Scientist: The target is ubiquitin-like protein 5: MIEVVCNDRLGKKVLVKCNTDDTIGDLKKLIAAQTGTHWNKIVLKKWYTIFKDHVSLGDYEIHDGMNLELYYQ

The starting antibody Fv, with its heavy chain (HC) and light chain (LC) each numbered sequentially, is: VH: EVQLVQSGAEVKKPGSSVKVSCKASGGSFSLAIYSWVRQAPGQGLEWMGGIIVGLDTANYAQKFQGRVTITADESTSTAYMELSSLRSEDTAVYYCARRPGPGLDSYFDSWGQGTLVTVSS VL: NFMLTQPHSVSESPGKTVTISCTRSSGSIDVYDVYWYQQRPGSAPTTVIYRDDERPSGVPDRFSGSIDSSSNSASLTISGLKTEDEADYYCQSLESRTTSPVFGGGTKLTVL

Backbone model:
């Protein structure tokens, strides 16, 4: 169980508890549940990386407390 | 369309520093990533580092850690790269490149014209 | 650290199709997006493919990108070759630990 920090364009933080075995798509669904948005409208990034829905958090080496960039499309 | 105009060519002595500017126009400067990529004569492209404008967070390639400083000035829409302790192998064309922050269409959508830095005795 | 290996040069006749390979030495090519850049002599690079297979606005649809997971490689395919396609081509991906861009060594395309 890790907690990731998703930062939106307005500076608001969405804190999500998740597992490293979860996919990016699973993480988007957890964010959607907290924010009331549709999961497929969510884009997660870190610098040059646009995170792919089917890849696990563990494969991206996402760790506890890591900051992710949150965008809506 | 965003245009990136870089400062002019420079000739430097070993051990000195160079600071190259990259002025952006025609688009949003804030939240974009401004990256610096160099190309030695006859060689390929090499990423040096970048900055997310507005967050003032810079990231550097390990090879340049400690010698490169990348900054941005929002008031002038200008990114800067300073390389210190210059040596002859730093002779290269230095490019700035812009990547917008939002959306899935985030890629290097603008490149500056390049700045030739020649390091010679 | 990883490397992206490209052929040093390729050549083909106008109107034909060429494929430029980009093989990742470690880590999976599938995890991070692959980008392709065109650099004509004396000019800055421009992006011709992003996110493995997407084209920026203004890039002709005869440019296409693909991923081959079994060989851990990406490919740039240019069909209907034109003399203006003569350039150096670079692939680029990201290092998993730092998420830093890494460029391939480049491929010189000659259109004969």
């Amino acid at each position: 169980m890790i907690e990731v920090v998703c930062n939106d364009r307005l500076g608001k933080k969405v804190l999500v508890k998740c597992n490293t075995d979860d996919t990016i798509g699973d993480l988007k669904k957890l964010i959607a549940a907290q924010t009331g948005t549709h999961w497929n409208k969510i884009v997660l990034k870190k610098w040059y990386t646009i995170f792919k829905d089917h890849v696990s958090l563990g494969d991206y080496e996402i760790h506890d407390g890591m900051n992710l960039e949150l965008y809506y499309q | 369309e965003v245009q990136l105009v870089q400062s002019g060519a420079e000739v430097k002595k070993p051990g000195s520093s160079v600071k190259v500017s990259c002025k952006a126009s025609g688009g949003s400067f804030s939240l974009a990533i401004y990256s610096w990529v160099r190309q030695a004569p006859g060689q390929g492209l090499e990423w040096m580092g970048g900055i997310i404008v507005g967050l003032d967070t810079a990231n550097y390639a390990q090879k340049f850690q400690g010698r490169v400083t990348i900054t941005a000035d929002e008031s002038t829409s200008t990114a800067y790269m300073e390389l210190s302790s210059l040596r002859s192998e730093d002779t290269a064309v230095y490019y700035c490149a812009r990547r917008p922050g939002p959306g899935l269409d985030s890629y290097f959508d603008s490149w500056g014209q390049g700045t030739l830095v020649t390091v010679s005795s | 650290n990883f490397m992206l290996t490209q052929p040093h040069s390729v050549s083909e006749s106008p109107g034909k199709t060429v494929t430029i390979s980009c093989t990742r030495s470690s880590g999976s090519i599938d995890v991070y997006d692959v980008y392709w850049y065109q650099q004509r002599p004396g000019s800055a690079p421009t992006t011709v493919i992003y996110r493995d297979d997407e084209r920026p606005s203004g890039v002709p649809d005869r440019f296409s990108g693909s991923i081959d997971s079994s060989s851990n490689s990406a490919s740039l395919t240019i069909s209907g070759l034109k003399t203006e396609d003569e350039a150096d081509y670079y692939c680029q991906s990201l290092e998993s630990r730092t998420t830093s861009p890494v460029f391939g060594g480049g491929t010189k395309l000659t259109v004969l």

All structures and binding outcomes here are computed predictions, not measurements.

What would you expect HC Gly101Leu to do to the strength of binding, if anything?

Colleague: Probably strengthen it a great deal, so this variant becomes the parent sequence. The CDR-H3 backbone here hydrogen-bonds to target Lys45 with either residue, while HC Pro102 loses contact with target Tyr71 and HC Leu104 with target Gln73. Those changes don't explain the gain, though leucine may steady a loop that glycine leaves flexible.

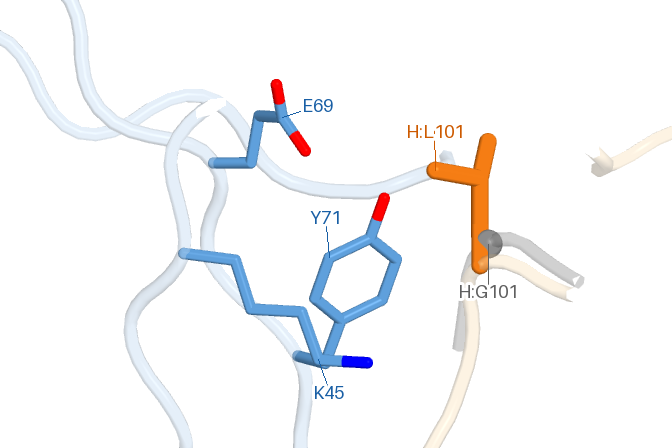
HC Gly101Leu, with the old side chain in gray, the new one in orange, and target Lys45, Glu69 and Tyr71 in blue. Here and below, any dashes link polar atoms that lie close in one sampled model; some don't hold up in repeat predictions, and the text doesn't count them.

Scientist: Might the LC Asp30Trp variant be expected to bind more poorly?

Colleague: Yes, much poorer binding is expected. This CDR-L1 position keeps its backbone hydrogen bond to target Lys52, and the tryptophan adds packing against target His54 and Val55. Perhaps that cannot repay the loss of a negative charge near the lysine.

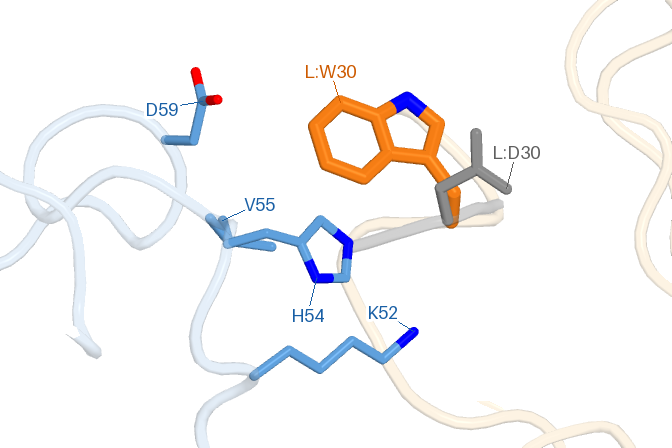
LC Asp30Trp beside target Lys52, His54, Val55 and Asp59.

Scientist: How would LC Arg51Asp change the interaction?

Colleague: It is predicted to weaken it greatly. The CDR-L2 arginine lies against target Ile50, and the aspartate variant has no reliable pose to compare. A short, charged side chain would plausibly cover isoleucine less well than arginine's long stem.

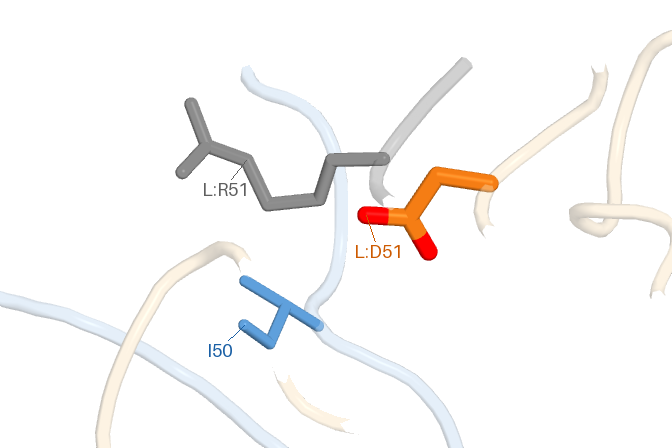
LC Arg51Asp with target Ile50.

Scientist: Is HC Ile51Leu likely to gain or lose affinity?

Colleague: Likely neither; predicted affinity holds, and the parent sequence keeps isoleucine. Both residues only graze target Trp47 from CDR-H2, so exchanging these similar side chains probably changes little at the interface.

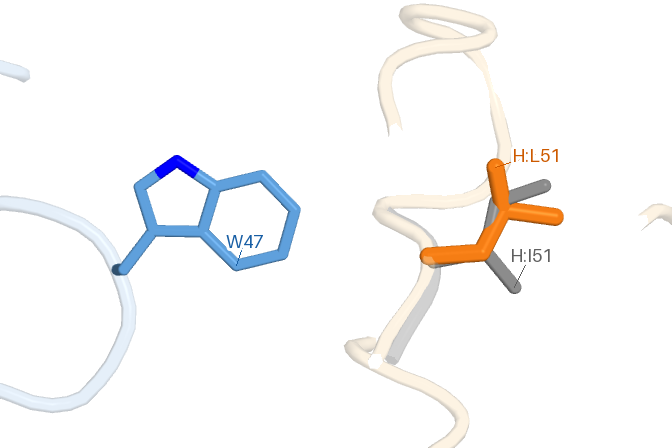
HC Ile51Leu with target Trp47.

Scientist: What does LC Asp52Glu do to the strength of the complex?

Colleague: It weakens the modelled complex. Either acid forms a salt bridge from CDR-L2 to target Lys52, so charge doesn't explain the difference. Glutamate's extra methylene may make the same pairing harder to hold in place.

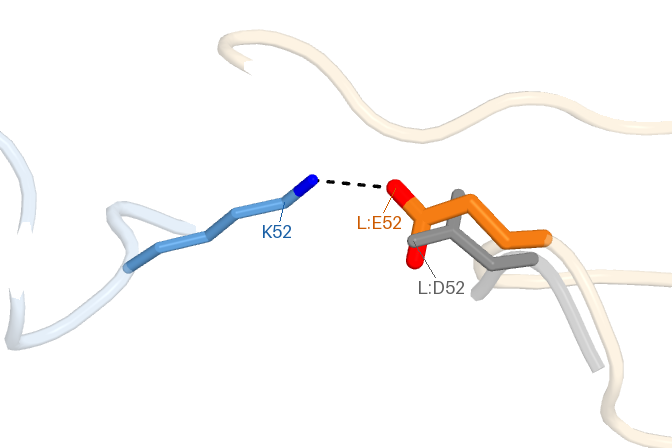
LC Asp52Glu with target Lys52.

Scientist: Which way would you predict HC Leu101Trp shifts affinity?

Colleague: Downward; a large drop is expected. Leucine allows the backbone hydrogen bond to target Lys45, whereas the tryptophan variant cannot be placed with confidence. The double ring may be too bulky for this part of CDR-H3.

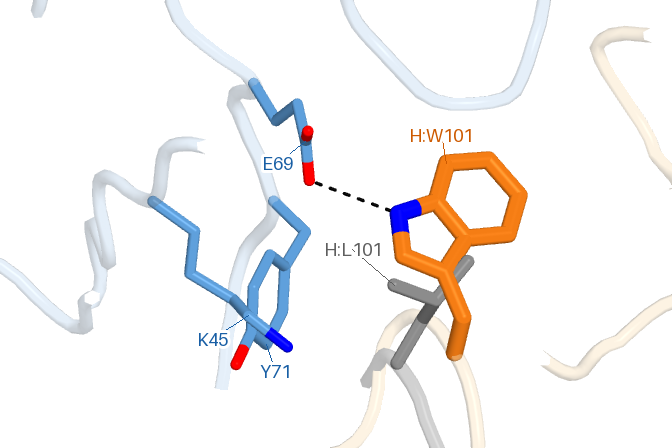
HC Leu101Trp beside target Lys45, Glu69 and Tyr71.

Scientist: What effect, if any, would you expect from HC Gly50Leu?

Colleague: Much weaker predicted binding. This CDR-H2 glycine sits just within reach of target Trp47 and Tyr48. The variant's pose is uncertain, but having no side chain here may be what leaves room for those two rings.

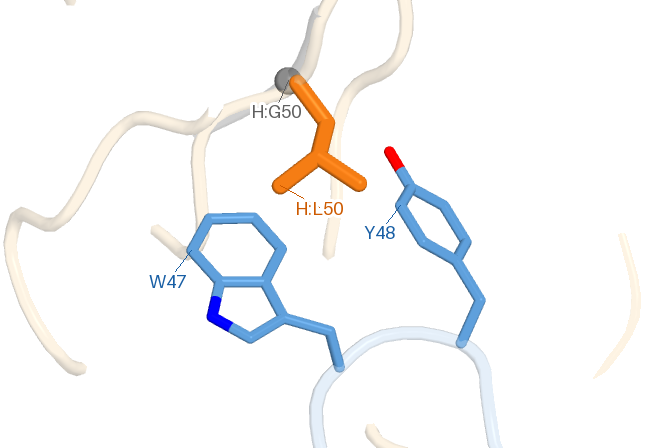
HC Gly50Leu overlaid on the parent's pose, with target Trp47 and Tyr48.

Scientist: Might HC Asn59Gly bind the target more poorly?

Colleague: No; similar binding is expected, and the mutation is not carried forward. Asparagine rests against target Trp47, while glycine hardly reaches it. That suggests this CDR-H2 contact contributes little.

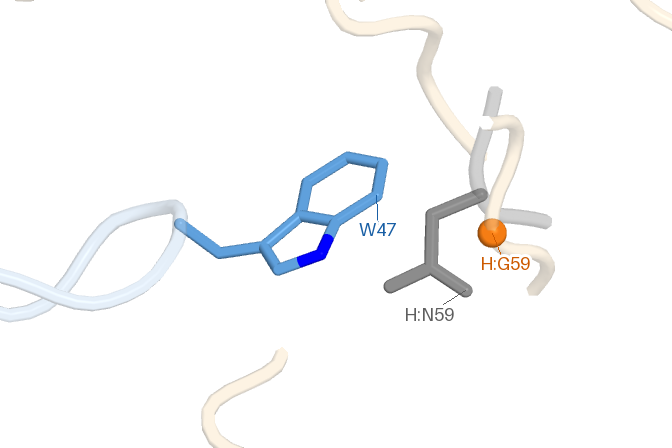
HC Asn59Gly with target Trp47.

Scientist: How would HC Leu101Phe change the interaction?

Colleague: It would weaken it sharply, by prediction. As with tryptophan, no dependable pose emerges, so the fate of the backbone bond to target Lys45 is unclear. Leucine outranks glycine and both aromatics, suggesting that the site suits a medium-sized aliphatic side chain.

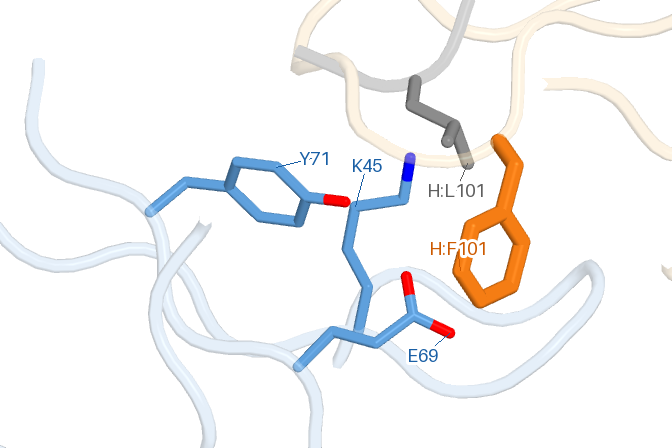
HC Leu101Phe beside target Lys45, Glu69 and Tyr71.

Scientist: Would you expect HC Gly54Phe to gain or lose affinity?

Colleague: It is expected to gain, and it joins HC Gly101Leu in the parent sequence. Glycine makes no consistent target contact, whereas phenylalanine reaches from CDR-H2 to target Arg9. An aromatic face can pair well with arginine's flat, positive end, which may account for the improvement.

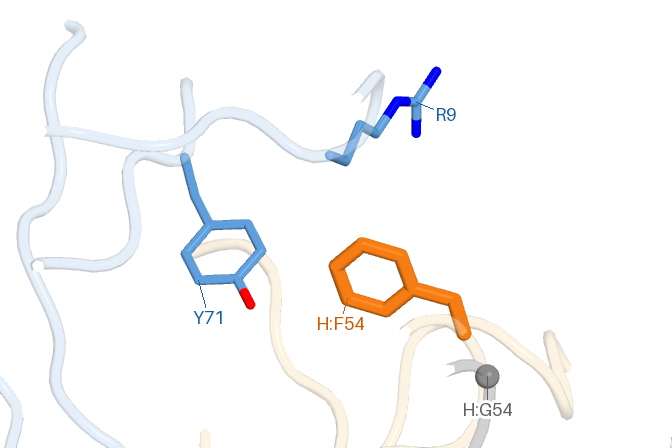
HC Gly54Phe with target Arg9 and Tyr71.

Scientist: What does LC Ser100Gly do to the strength of the complex?

Colleague: It strengthens the modelled complex, so the parent sequence takes this mutation too. The CDR-L3 serine has no lasting target contact, and glycine only brushes target Tyr48. Elsewhere, HC Ser35 now packs against that tyrosine and LC Ser96 against target Glu61. The benefit may be indirect, with glycine letting the loop settle differently.

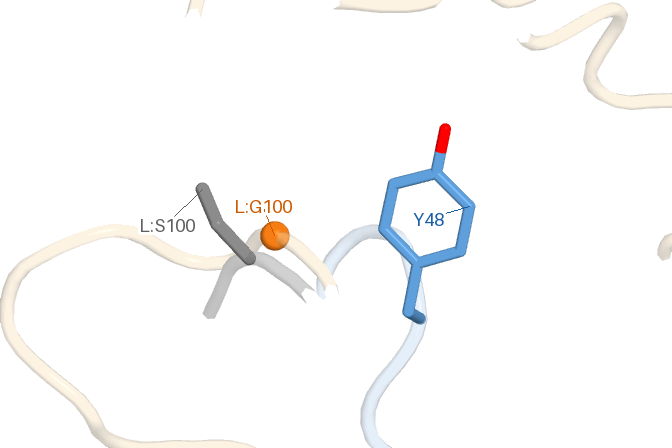
LC Ser100Gly with target Tyr48.

Scientist: In which direction does LC Tyr32Val shift affinity?

Colleague: Downward; predicted affinity drops. The CDR-L1 tyrosine lies against target Thr49 and Tyr60, while valine only skims those two and target Lys52. LC Ser96 also loses its hydrogen bond and packing with target Glu61. Valine seems too short to span this patch.

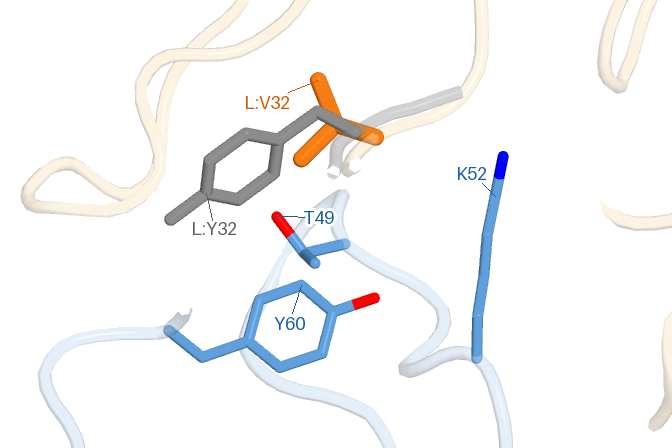
LC Tyr32Val beside target Thr49, Lys52 and Tyr60.

Scientist: What would you expect HC Ser35Asn to do to binding, if anything?

Colleague: I would expect it to weaken binding considerably. Both residues hydrogen-bond to target Tyr48 and pack against it from CDR-H1, although LC Ser96 loses its packing with target Glu61. The contacts hardly explain so large a loss; the bigger amide may crowd the space around the tyrosine.

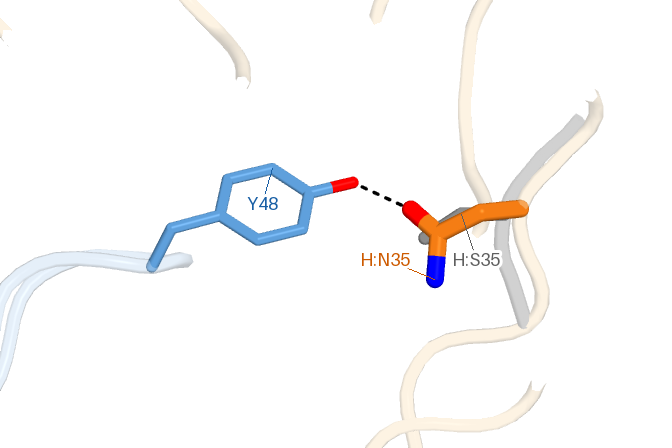
HC Ser35Asn with target Tyr48.

Scientist: Might the LC Asp33Ser variant bind more poorly?

Colleague: Yes, poorer binding is expected. The CDR-L1 aspartate forms a salt bridge with target Lys52, which neutral serine scarcely contacts. HC Leu104 regains contact with target Gln73, but that apparently cannot replace the charge pair.

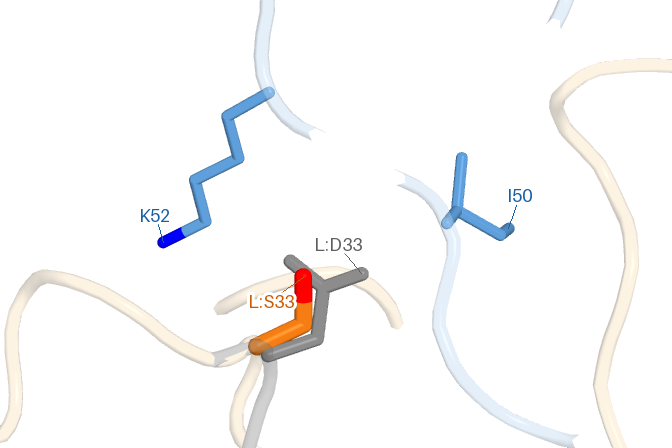
LC Asp33Ser with target Ile50 and Lys52.

Scientist: How would HC Arg99Asp change the interaction?

Colleague: Its predicted strength would stay about the same, and the parent sequence keeps arginine. That CDR-H3 residue packs against target Tyr48 and hydrogen-bonds to its backbone, while aspartate makes only glancing contact. Gains elsewhere may compensate: HC Ser106 hydrogen-bonds to target Lys45, HC Leu104 meets target Gln73, and LC Arg51 again lies against target Ile50.

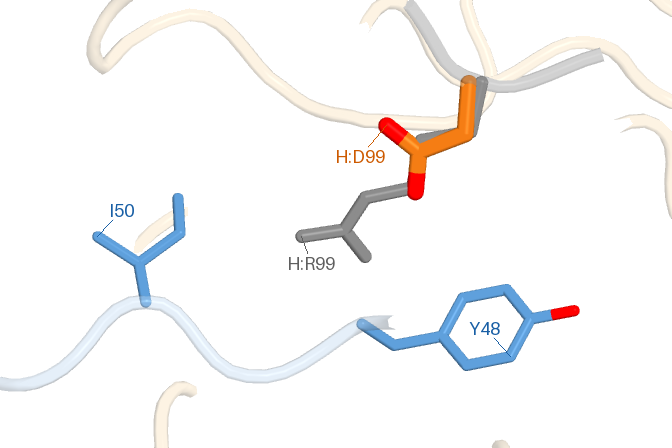
HC Arg99Asp with target Tyr48 and Ile50.

Scientist: Which design ranks best overall?

Colleague: HC Gly101Leu + HC Gly54Phe + LC Ser100Gly, which has a confidently modelled interface and is predicted to bind far better than the start. Its sequence is: VH: EVQLVQSGAEVKKPGSSVKVSCKASGGSFSLAIYSWVRQAPGQGLEWMGGIIVFLDTANYAQKFQGRVTITADESTSTAYMELSSLRSEDTAVYYCARRPLPGLDSYFDSWGQGTLVTVSS VL: NFMLTQPHSVSESPGKTVTISCTRSSGSIDVYDVYWYQQRPGSAPTTVIYRDDERPSGVPDRFSGSIDSSSNSASLTISGLKTEDEADYYCQSLESRTTGPVFGGGTKLTVL

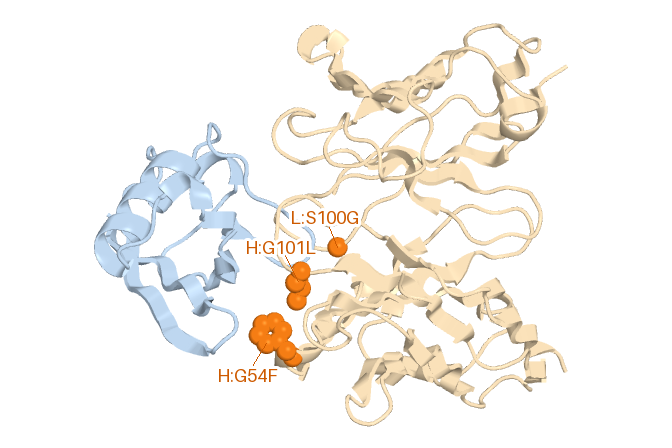
The final complex, with the target in pale blue, the binder in pale orange, and side chains that differ from the start as orange spheres.

Scientist: What does this target want from a binder?

Colleague: The predictions favor a close fit around target Trp47 and Tyr48. HC Ile33 touches both, and HC Ile52 meets the tryptophan. The tyrosine lies against HC Phe108, LC Leu94 and LC Pro101, and hydrogen-bonds to HC Ser35 and the antibody's own HC Trp47. Small residues are preferred nearby: serine at HC 35 and glycine at HC 50 and LC 100.

They also favor aspartates at LC 33 and LC 52 for target Lys52, an aromatic ring at LC 32 for target Thr49 and Tyr60, and another at HC 54 for target Arg9. Leucine suits HC 101, where in the final model it packs against target Tyr71 while its backbone bonds to target Lys45.

HC 51, 59 and 99 each tolerate the one substitution tried. The predictions argue against aromatics at HC 101, added bulk at HC 35 or HC 50, tryptophan at LC 30, aspartate at LC 51, a smaller residue at LC 32, losing the acid at LC 33 and lengthening the one at LC 52.